Nanobody edits against a Streptomyces anti-sigma factor antagonist

A serine on a helix of the target, an anti-sigma factor antagonist from Streptomyces, offers its hydroxyl to the binding site, with an aspartate on one side and a threonine on the other. The binder is a nanobody (VHH). All structures and binding outcomes here come from computation rather than measurement.

Target sequence: MTEPEHLLTVTPRQAPAGPFVLEVTGELDHHSARLLSQAVKEAPFDSHGVILDLSGLTYCDSTGITVLLTAHQRSQTAGSPLSLAGVNPDQMRVFQVVGLDQVFTFHATTQEAVSALRR

Starting nanobody: QVQLVESGGALVQPGGSLRLSCAASGFTFRPLGDRWYRQAPGKEREWVAYISELDGRISYEDSVKGRFTISRDDARNTVYLQMNSLKPEDTAVYYCAKEELDPGFISSLSWGQGTQVTVSS

A model of the two together, with the target as the first chain:
Amino acid sequence: MTEPEHLLTVTPRQAPAGPFVLEVTGELDHHSARLLSQAVKEAPFDSHGVILDLSGLTYCDSTGITVLLTAHQRSQTAGSPLSLAGVNPDQMRVFQVVGLDQVFTFHATTQEAVSALRR
Amino acid sequence: QVQLVESGGALVQPGGSLRLSCAASGFTFRPLGDRWYRQAPGKEREWVAYISELDGRISYEDSVKGRFTISRDDARNTVYLQMNSLKPEDTAVYYCAKEELDPGFISSLSWGQGTQVTVSS
């Protein structure tokens, strides 16, 4: 069985009365992007907000960037705050080259993102 | 806007090789990567190969891995697809595509007109 040839795991986390967290681990690319896309579609974009925990993200191609931008669009439509957390320095550099720092709110850790949403 | 022109398609015998070229001209606002697709008669267009504009990472569809090689010559603004060990199943119109984000962060593909590859004995 070769199903996870592009190893990506998306794990939802929901704390009572807190933001919805999607923990993303592995490579987000053409082959794996649908896993995150489906998780974003199912996520409850409510007033508590959504956090994409990207601390386990090791690669993100253009298809992956498109999925992240779809999550942003969902956030804007729903009025639900969205934050990205834990992006490693190499990946952050790529995101900045494309201008994603103009679009997303980034935090070093998920805990910092949670704290920011409580303000 | 970017214009893409493919060339190099031909009739070739099984086991043969071809090199396709995709020459780009014009403007791309935020380039993300270059891709090759193919469309066989009666089938949907399918992705074949990708090269990232951002970090140069390359990926291939499983059926061509080890036989096809994508590359880019930035000086000539041209993307190539070297196709070796060609099989009848590789018969298709091959399209190059350039991916970009517009100023509003909407992604889109610009397509060439295609070049025909036929693998037949």

Numbering runs sequentially along each chain and follows no antibody scheme, which makes that serine target S62. Edited residues always belong to the nanobody. Each trial is compared with the incumbent, the best design so far, beginning with the starting sequence. Edits carry forward only where stated.

1. Q: What does F105→D in CDR3 do? A: Predicted affinity decreases. F105 rests against target G99, L100 and V103, whereas the aspartate variant cannot be placed with confidence. A short, charged side chain is probably a poor substitute for a ring on this nonpolar patch.

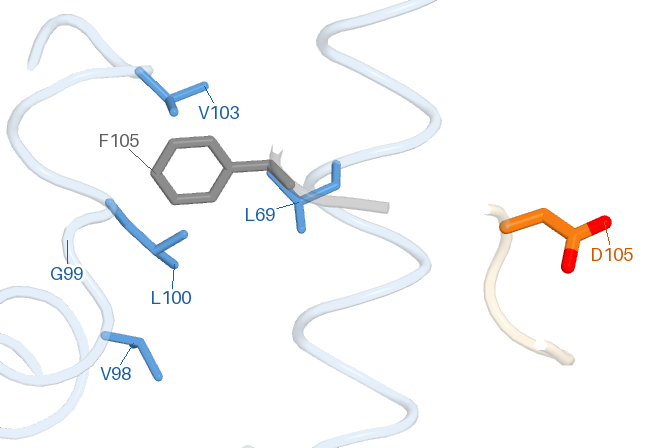
F105→D overlaid on the incumbent's pose near target G99, L100 and V103, with the old side chain gray, the new one orange and target residues blue. Here and below, any dashes link polar atoms that lie close in one sampled model; the text follows the consensus of the predictions, so the two can differ.

2. Q: How do R57→Y in CDR2 and F105→L in CDR3 fare together? A: The pair is inferior by the score. R57 forms a salt bridge with target E27 and lies against target Y59. Tyrosine lacks that charge, and leucine offers the nonpolar patch less surface than F105. No reliable pose emerges, and either edit could be responsible.

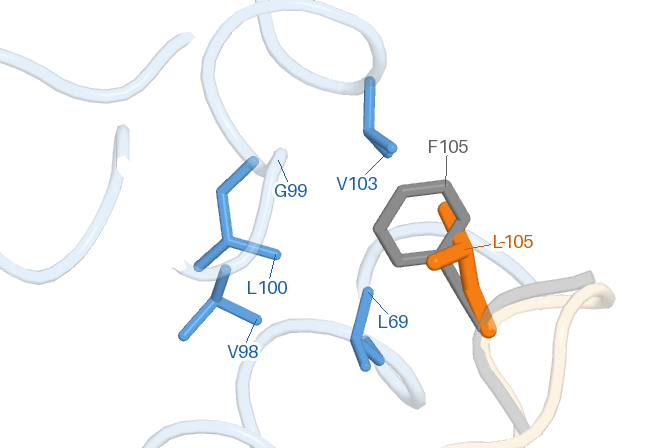
F105→L with target L69, L100 and V103.

3. Q: What follows from E99→W in CDR3? A: Predicted binding is weaker. E99 accepts a hydrogen bond from target S62. The variant's placement is uncertain, but tryptophan has no equivalent acceptor and may be too bulky for this polar spot.

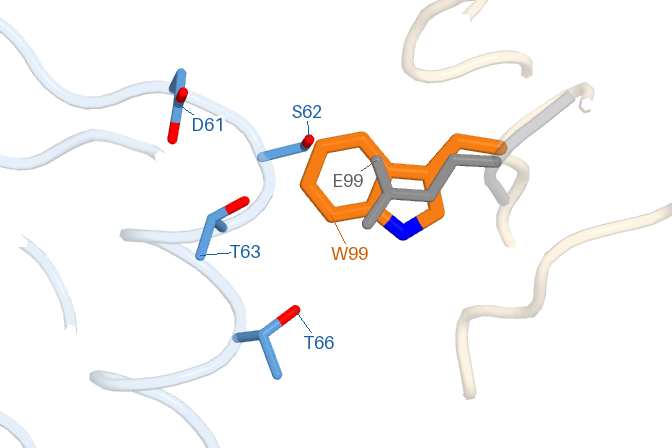
E99→W superimposed on the incumbent's pose, near target D61, S62 and T63.

4. Q: What is the effect of R35→L in CDR1? A: It decreases predicted affinity. R35 hydrogen-bonds to both target S62 and T63. Leucine's hydrocarbon side chain can partner neither hydroxyl, a likely explanation, although there is no dependable structure to confirm it.

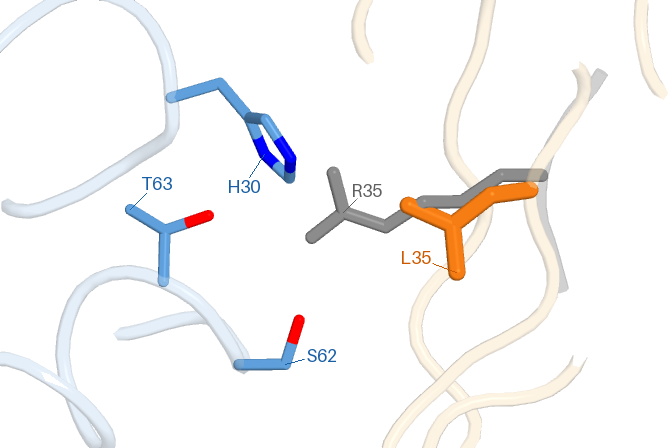
R35→L beside target H30, S62 and T63.

5. Q: How does Y50→H in CDR2 compare with the incumbent? A: By the score, it is inferior. Y50 leans on target D61, while the histidine's contacts remain unresolved. The smaller ring may fill this space less well.

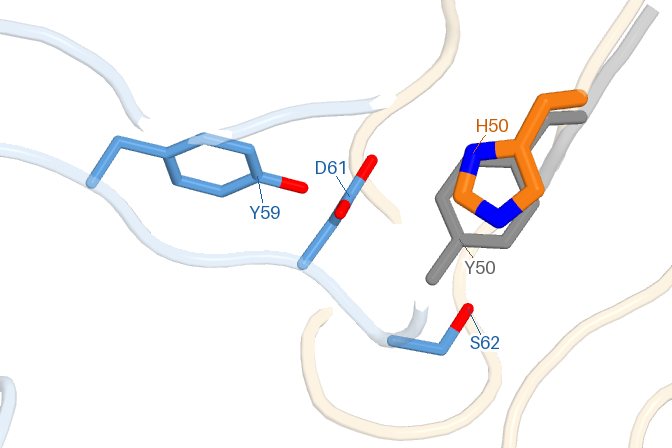
Y50→H with target Y59, D61 and S62.

6. Q: What happens with L101→D in CDR3? A: Predicted binding weakens. L101 meets target L69 in a hydrophobic contact between two leucines. The variant has no trustworthy pose, but a carboxylate here would presumably give up water without finding a polar partner.

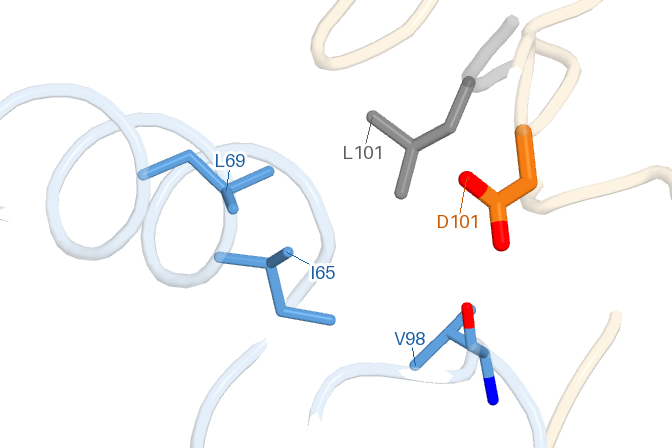
L101→D overlaid on the incumbent's pose, near target I65, L69 and V98.

7. Q: Does D55→E in CDR2 change the prediction? A: Yes, predicted affinity decreases. D55 only grazes target Y59, and glutamate keeps the charge while adding one methylene. With no firm placement for the variant, the contacts leave this result unexplained.

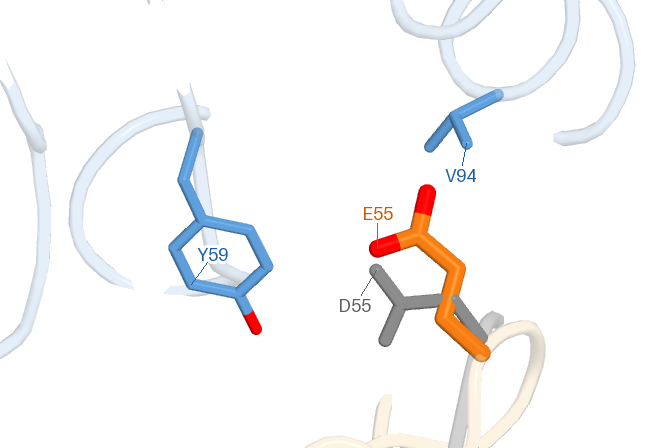
D55→E set onto the incumbent's pose, with target Y59 and V94.

8. Q: What comes of combining Y50→A and L54→I in CDR2? A: Predicted binding is weaker. Alanine removes the ring that meets target D61, and isoleucine moves the branch point of a side chain nestled against target V94 and V98. Either could loosen the fit, but the pose is uncertain and the effects cannot be separated.

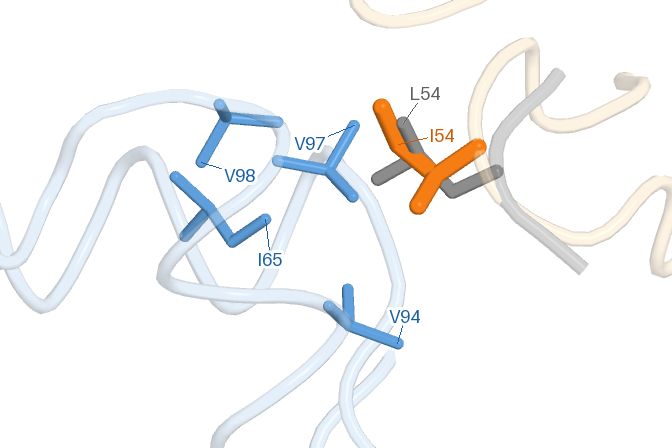
L54→I among target I65, V94, V97 and V98.

9. Q: Where do R35→G in CDR1 and L54→M in CDR2 leave the design? A: It is inferior by the score, with no reliable pose. Glycine cannot reproduce arginine's hydrogen bonds to target S62 and T63, while methionine puts a more flexible chain opposite target V94 and V98. Trial 4 suggests that losing R35 could suffice, so methionine's share is unknown.

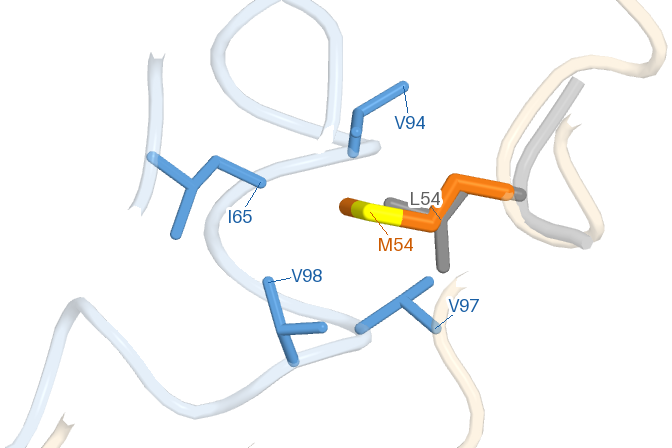
L54→M overlaid on the incumbent's pose, near target V94, V97 and V98.

10. Q: What does D55→N in CDR2 do? A: Predicted affinity decreases. Asparagine has aspartate's size without its charge, and the variant is not confidently placed. Alongside trial 7, this hints that both length and charge matter, though the faint contact with target Y59 does not show why.

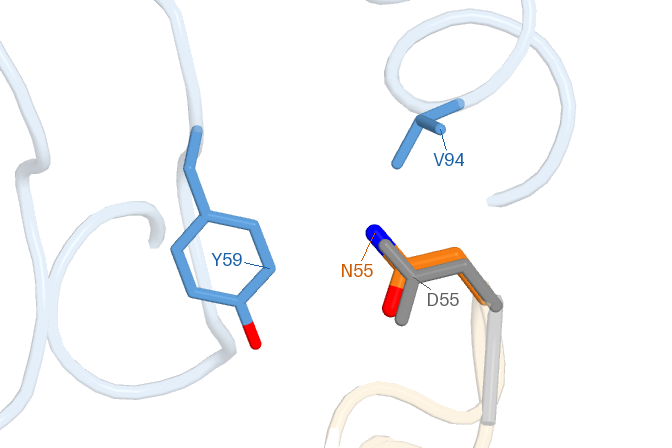
D55→N beside target Y59 and V94.

11. Q: How does S107→P in CDR3 fare? A: Predicted binding is stronger. Serine hydrogen-bonds to target T66, and proline instead sets its ring against that residue. The ring may suit threonine's methyl group or steady the loop by restricting its backbone. This variant becomes the incumbent.

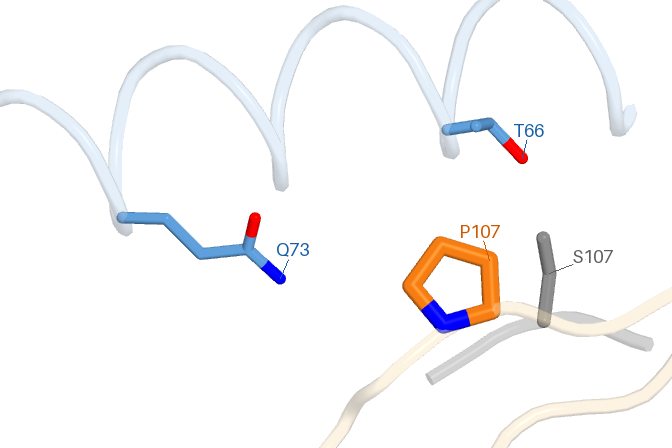
S107→P with target T66 and Q73.

12. Q: What is the effect of R57→F in CDR2? A: Predicted affinity decreases sharply. Arginine pairs with target E27 and rests on target Y59, while the variant yields no credible pose. Phenylalanine could in principle still meet the tyrosine, so the loss of a flexible, positively charged side chain is a plausible cause, consistent with trial 2.

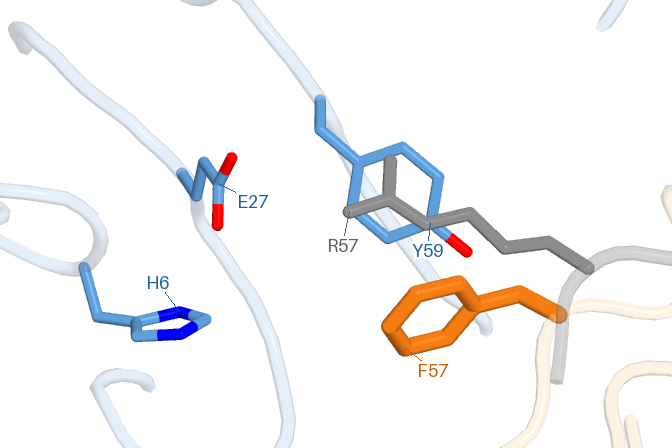
R57→F near target H6, E27 and Y59.

13. Q: What happens when CDR3 takes both F105→L and P107→G? A: The result is far inferior by the score, and its placement is unresolved. One edit removes the ring covering target G99, L100 and V103, and the other removes the ring against target T66. Less packing and a floppier loop may both contribute, but neither edit is isolated.

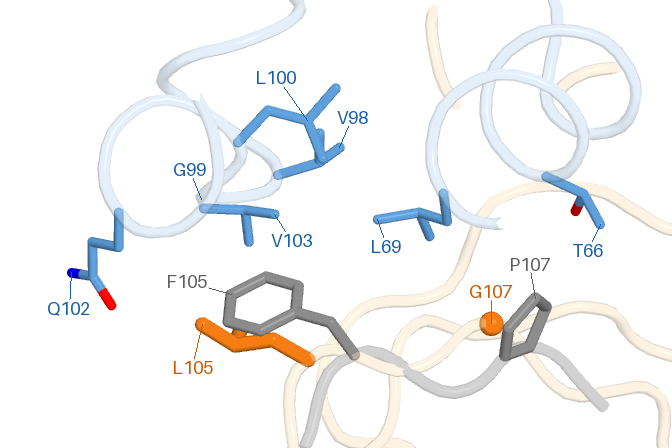
F105→L and P107→G with target T66, G99, L100 and V103.

14. Q: How does I58→T in CDR2 compare? A: Predicted affinity is about the same. Neither isoleucine nor threonine keeps a lasting contact with the target, which probably explains the tolerance for a smaller, more polar side chain. The incumbent retains I58.

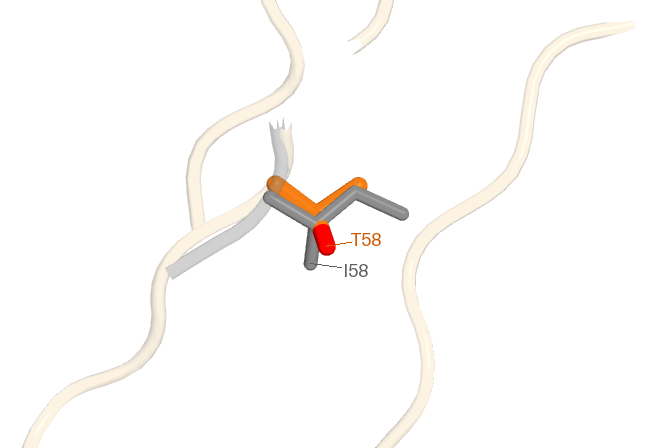
I58→T, with no target residue near enough to draw.

15. Q: What do I106→N and P107→Y in CDR3 do together? A: By the score, they roughly tie with the incumbent, which stays. Position 106 brushes target Q73 before and after, and tyrosine only skims target T66 where proline sits against it. Nanobody Y50 also loses its packing with target S62 and its hydrogen bond to that residue's backbone. The contacts do not explain why these losses cost so little.

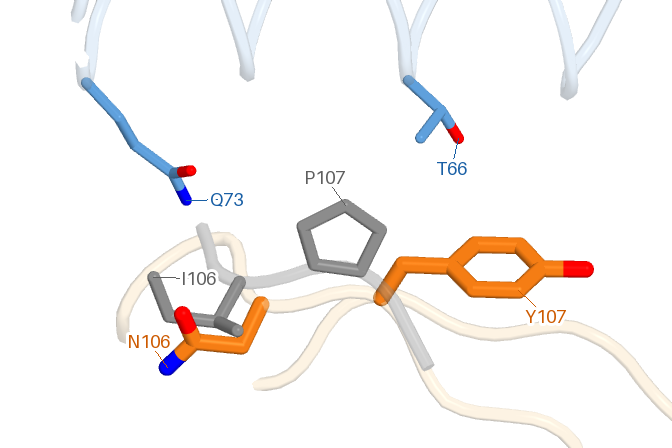
I106→N and P107→Y beside target T66 and Q73.

16. Q: What follows from G104→D in CDR3? A: Predicted affinity increases. Neither residue touches the target consistently, but contacts shift elsewhere: nanobody R35 gains a salt bridge with target D61, nanobody D55 settles against target V94, and nanobody Y50 loses a hydrogen bond to target S62. Replacing a flexible glycine may alter the loop and how the binder sits. The edit is kept.

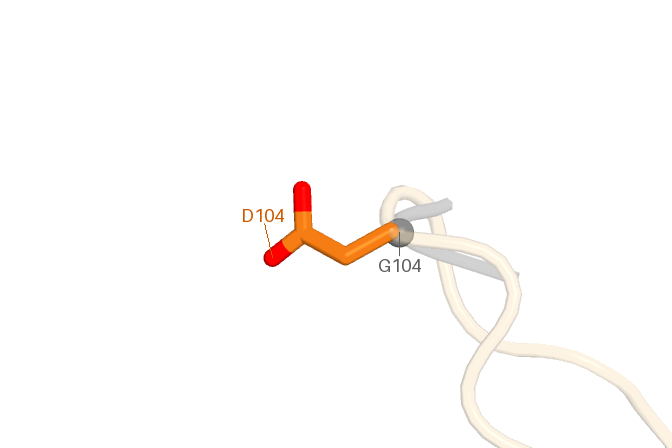
G104→D, with no target residue within drawing range.

17. Q: How does L101→K in CDR3 fare? A: Predicted binding is much weaker. Leucine lies against target L69, and the lysine variant cannot be positioned reliably. Since aspartate also loses ground here, this hydrophobic contact appears to disfavor charge of either sign.

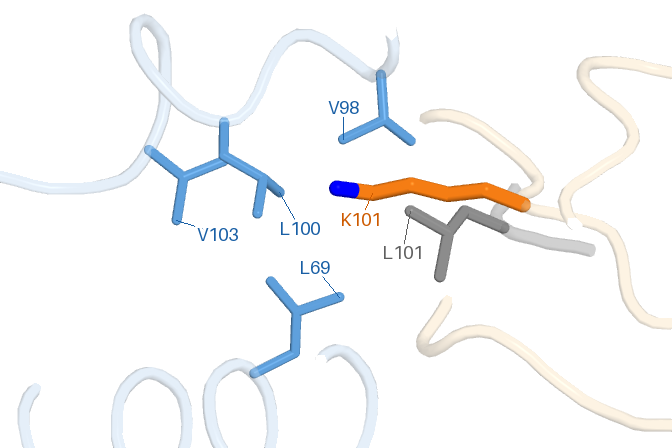
L101→K superimposed on the incumbent's pose, near target L69, V98, L100 and V103.

18. Q: What comes of D34→M in CDR1 with L109→I in CDR3? A: The pair is superior by the score, and both edits carry forward. Neither position holds a steady target contact before or after, so contacts offer no explanation. Removing a charge or reshaping a hydrophobic side chain might help the nanobody's own packing, but neither edit can be credited alone.

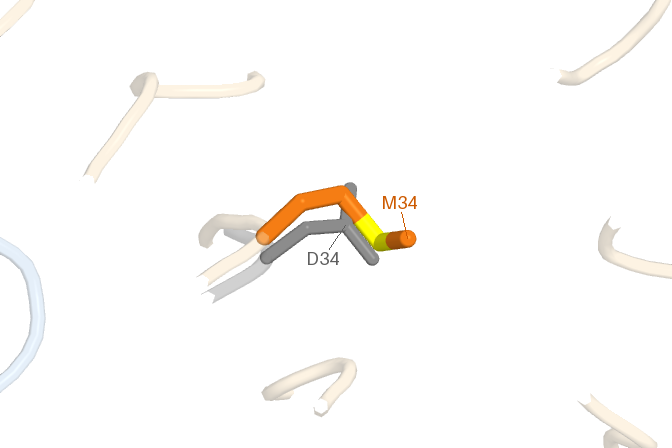
D34→M, with no target residue close enough to show.

19. Q: What does L54→F in CDR2 do? A: Predicted affinity decreases. Leucine contacts target V94 and V98, and phenylalanine keeps both while also reaching target V97. Wider contact need not mean a better fit, and the rigid ring may match these valines less comfortably. L54 stays.

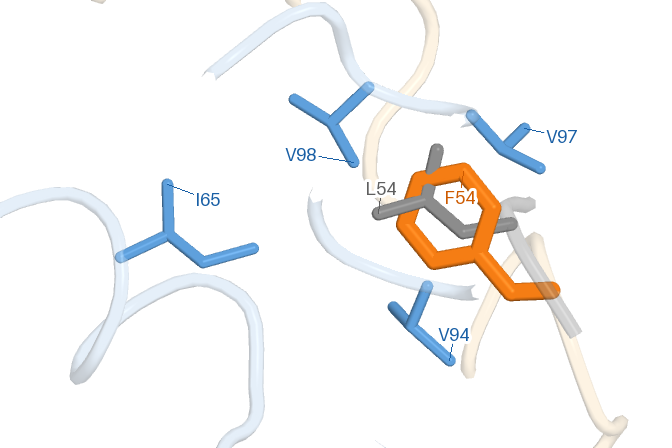
L54→F among target I65, V94, V97 and V98.

The best design overall carries D34→M, G104→D, S107→P and L109→I. It is far superior to the start by the score, and its interface is predicted with moderate confidence.

Final nanobody: QVQLVESGGALVQPGGSLRLSCAASGFTFRPLGMRWYRQAPGKEREWVAYISELDGRISYEDSVKGRFTISRDDARNTVYLQMNSLKPEDTAVYYCAKEELDPDFIPSISWGQGTQVTVSS

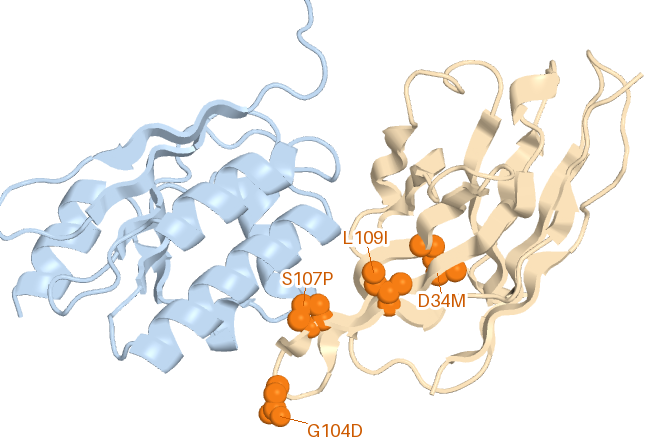
The whole final complex, with the target pale blue, the binder pale orange and side chains that differ from the start as orange spheres.

What does this target want from a binder? The predictions favor polar partners around target S62. Nanobody R35 hydrogen-bonds to target S62 and T63 and pairs with target D61, while the binder's E99 supplies an acceptor and its Y50 a large ring with a hydroxyl. Arginine is also favored at binder position 57, against target Y59, although its salt bridge to target E27 is absent from the final model.

On the nonpolar surface, the predictions favor hydrophobic binder residues of suitable shape: L54 on target V94 and V98, L101 on target L69, F105 on the patch around target L100 and V103, and proline over serine at 107, against target T66. Nanobody R30, L32 and W47 also make contacts but are untested. Away from direct contact, the binder's D104 and its M34 and I109 pair are preferred.

The predictions argue against giving the binder a charge at 101, aspartate at 105, phenylalanine at 54, histidine at 50, glutamate or asparagine at 55, or hydrophobic replacements for R35, R57 and E99.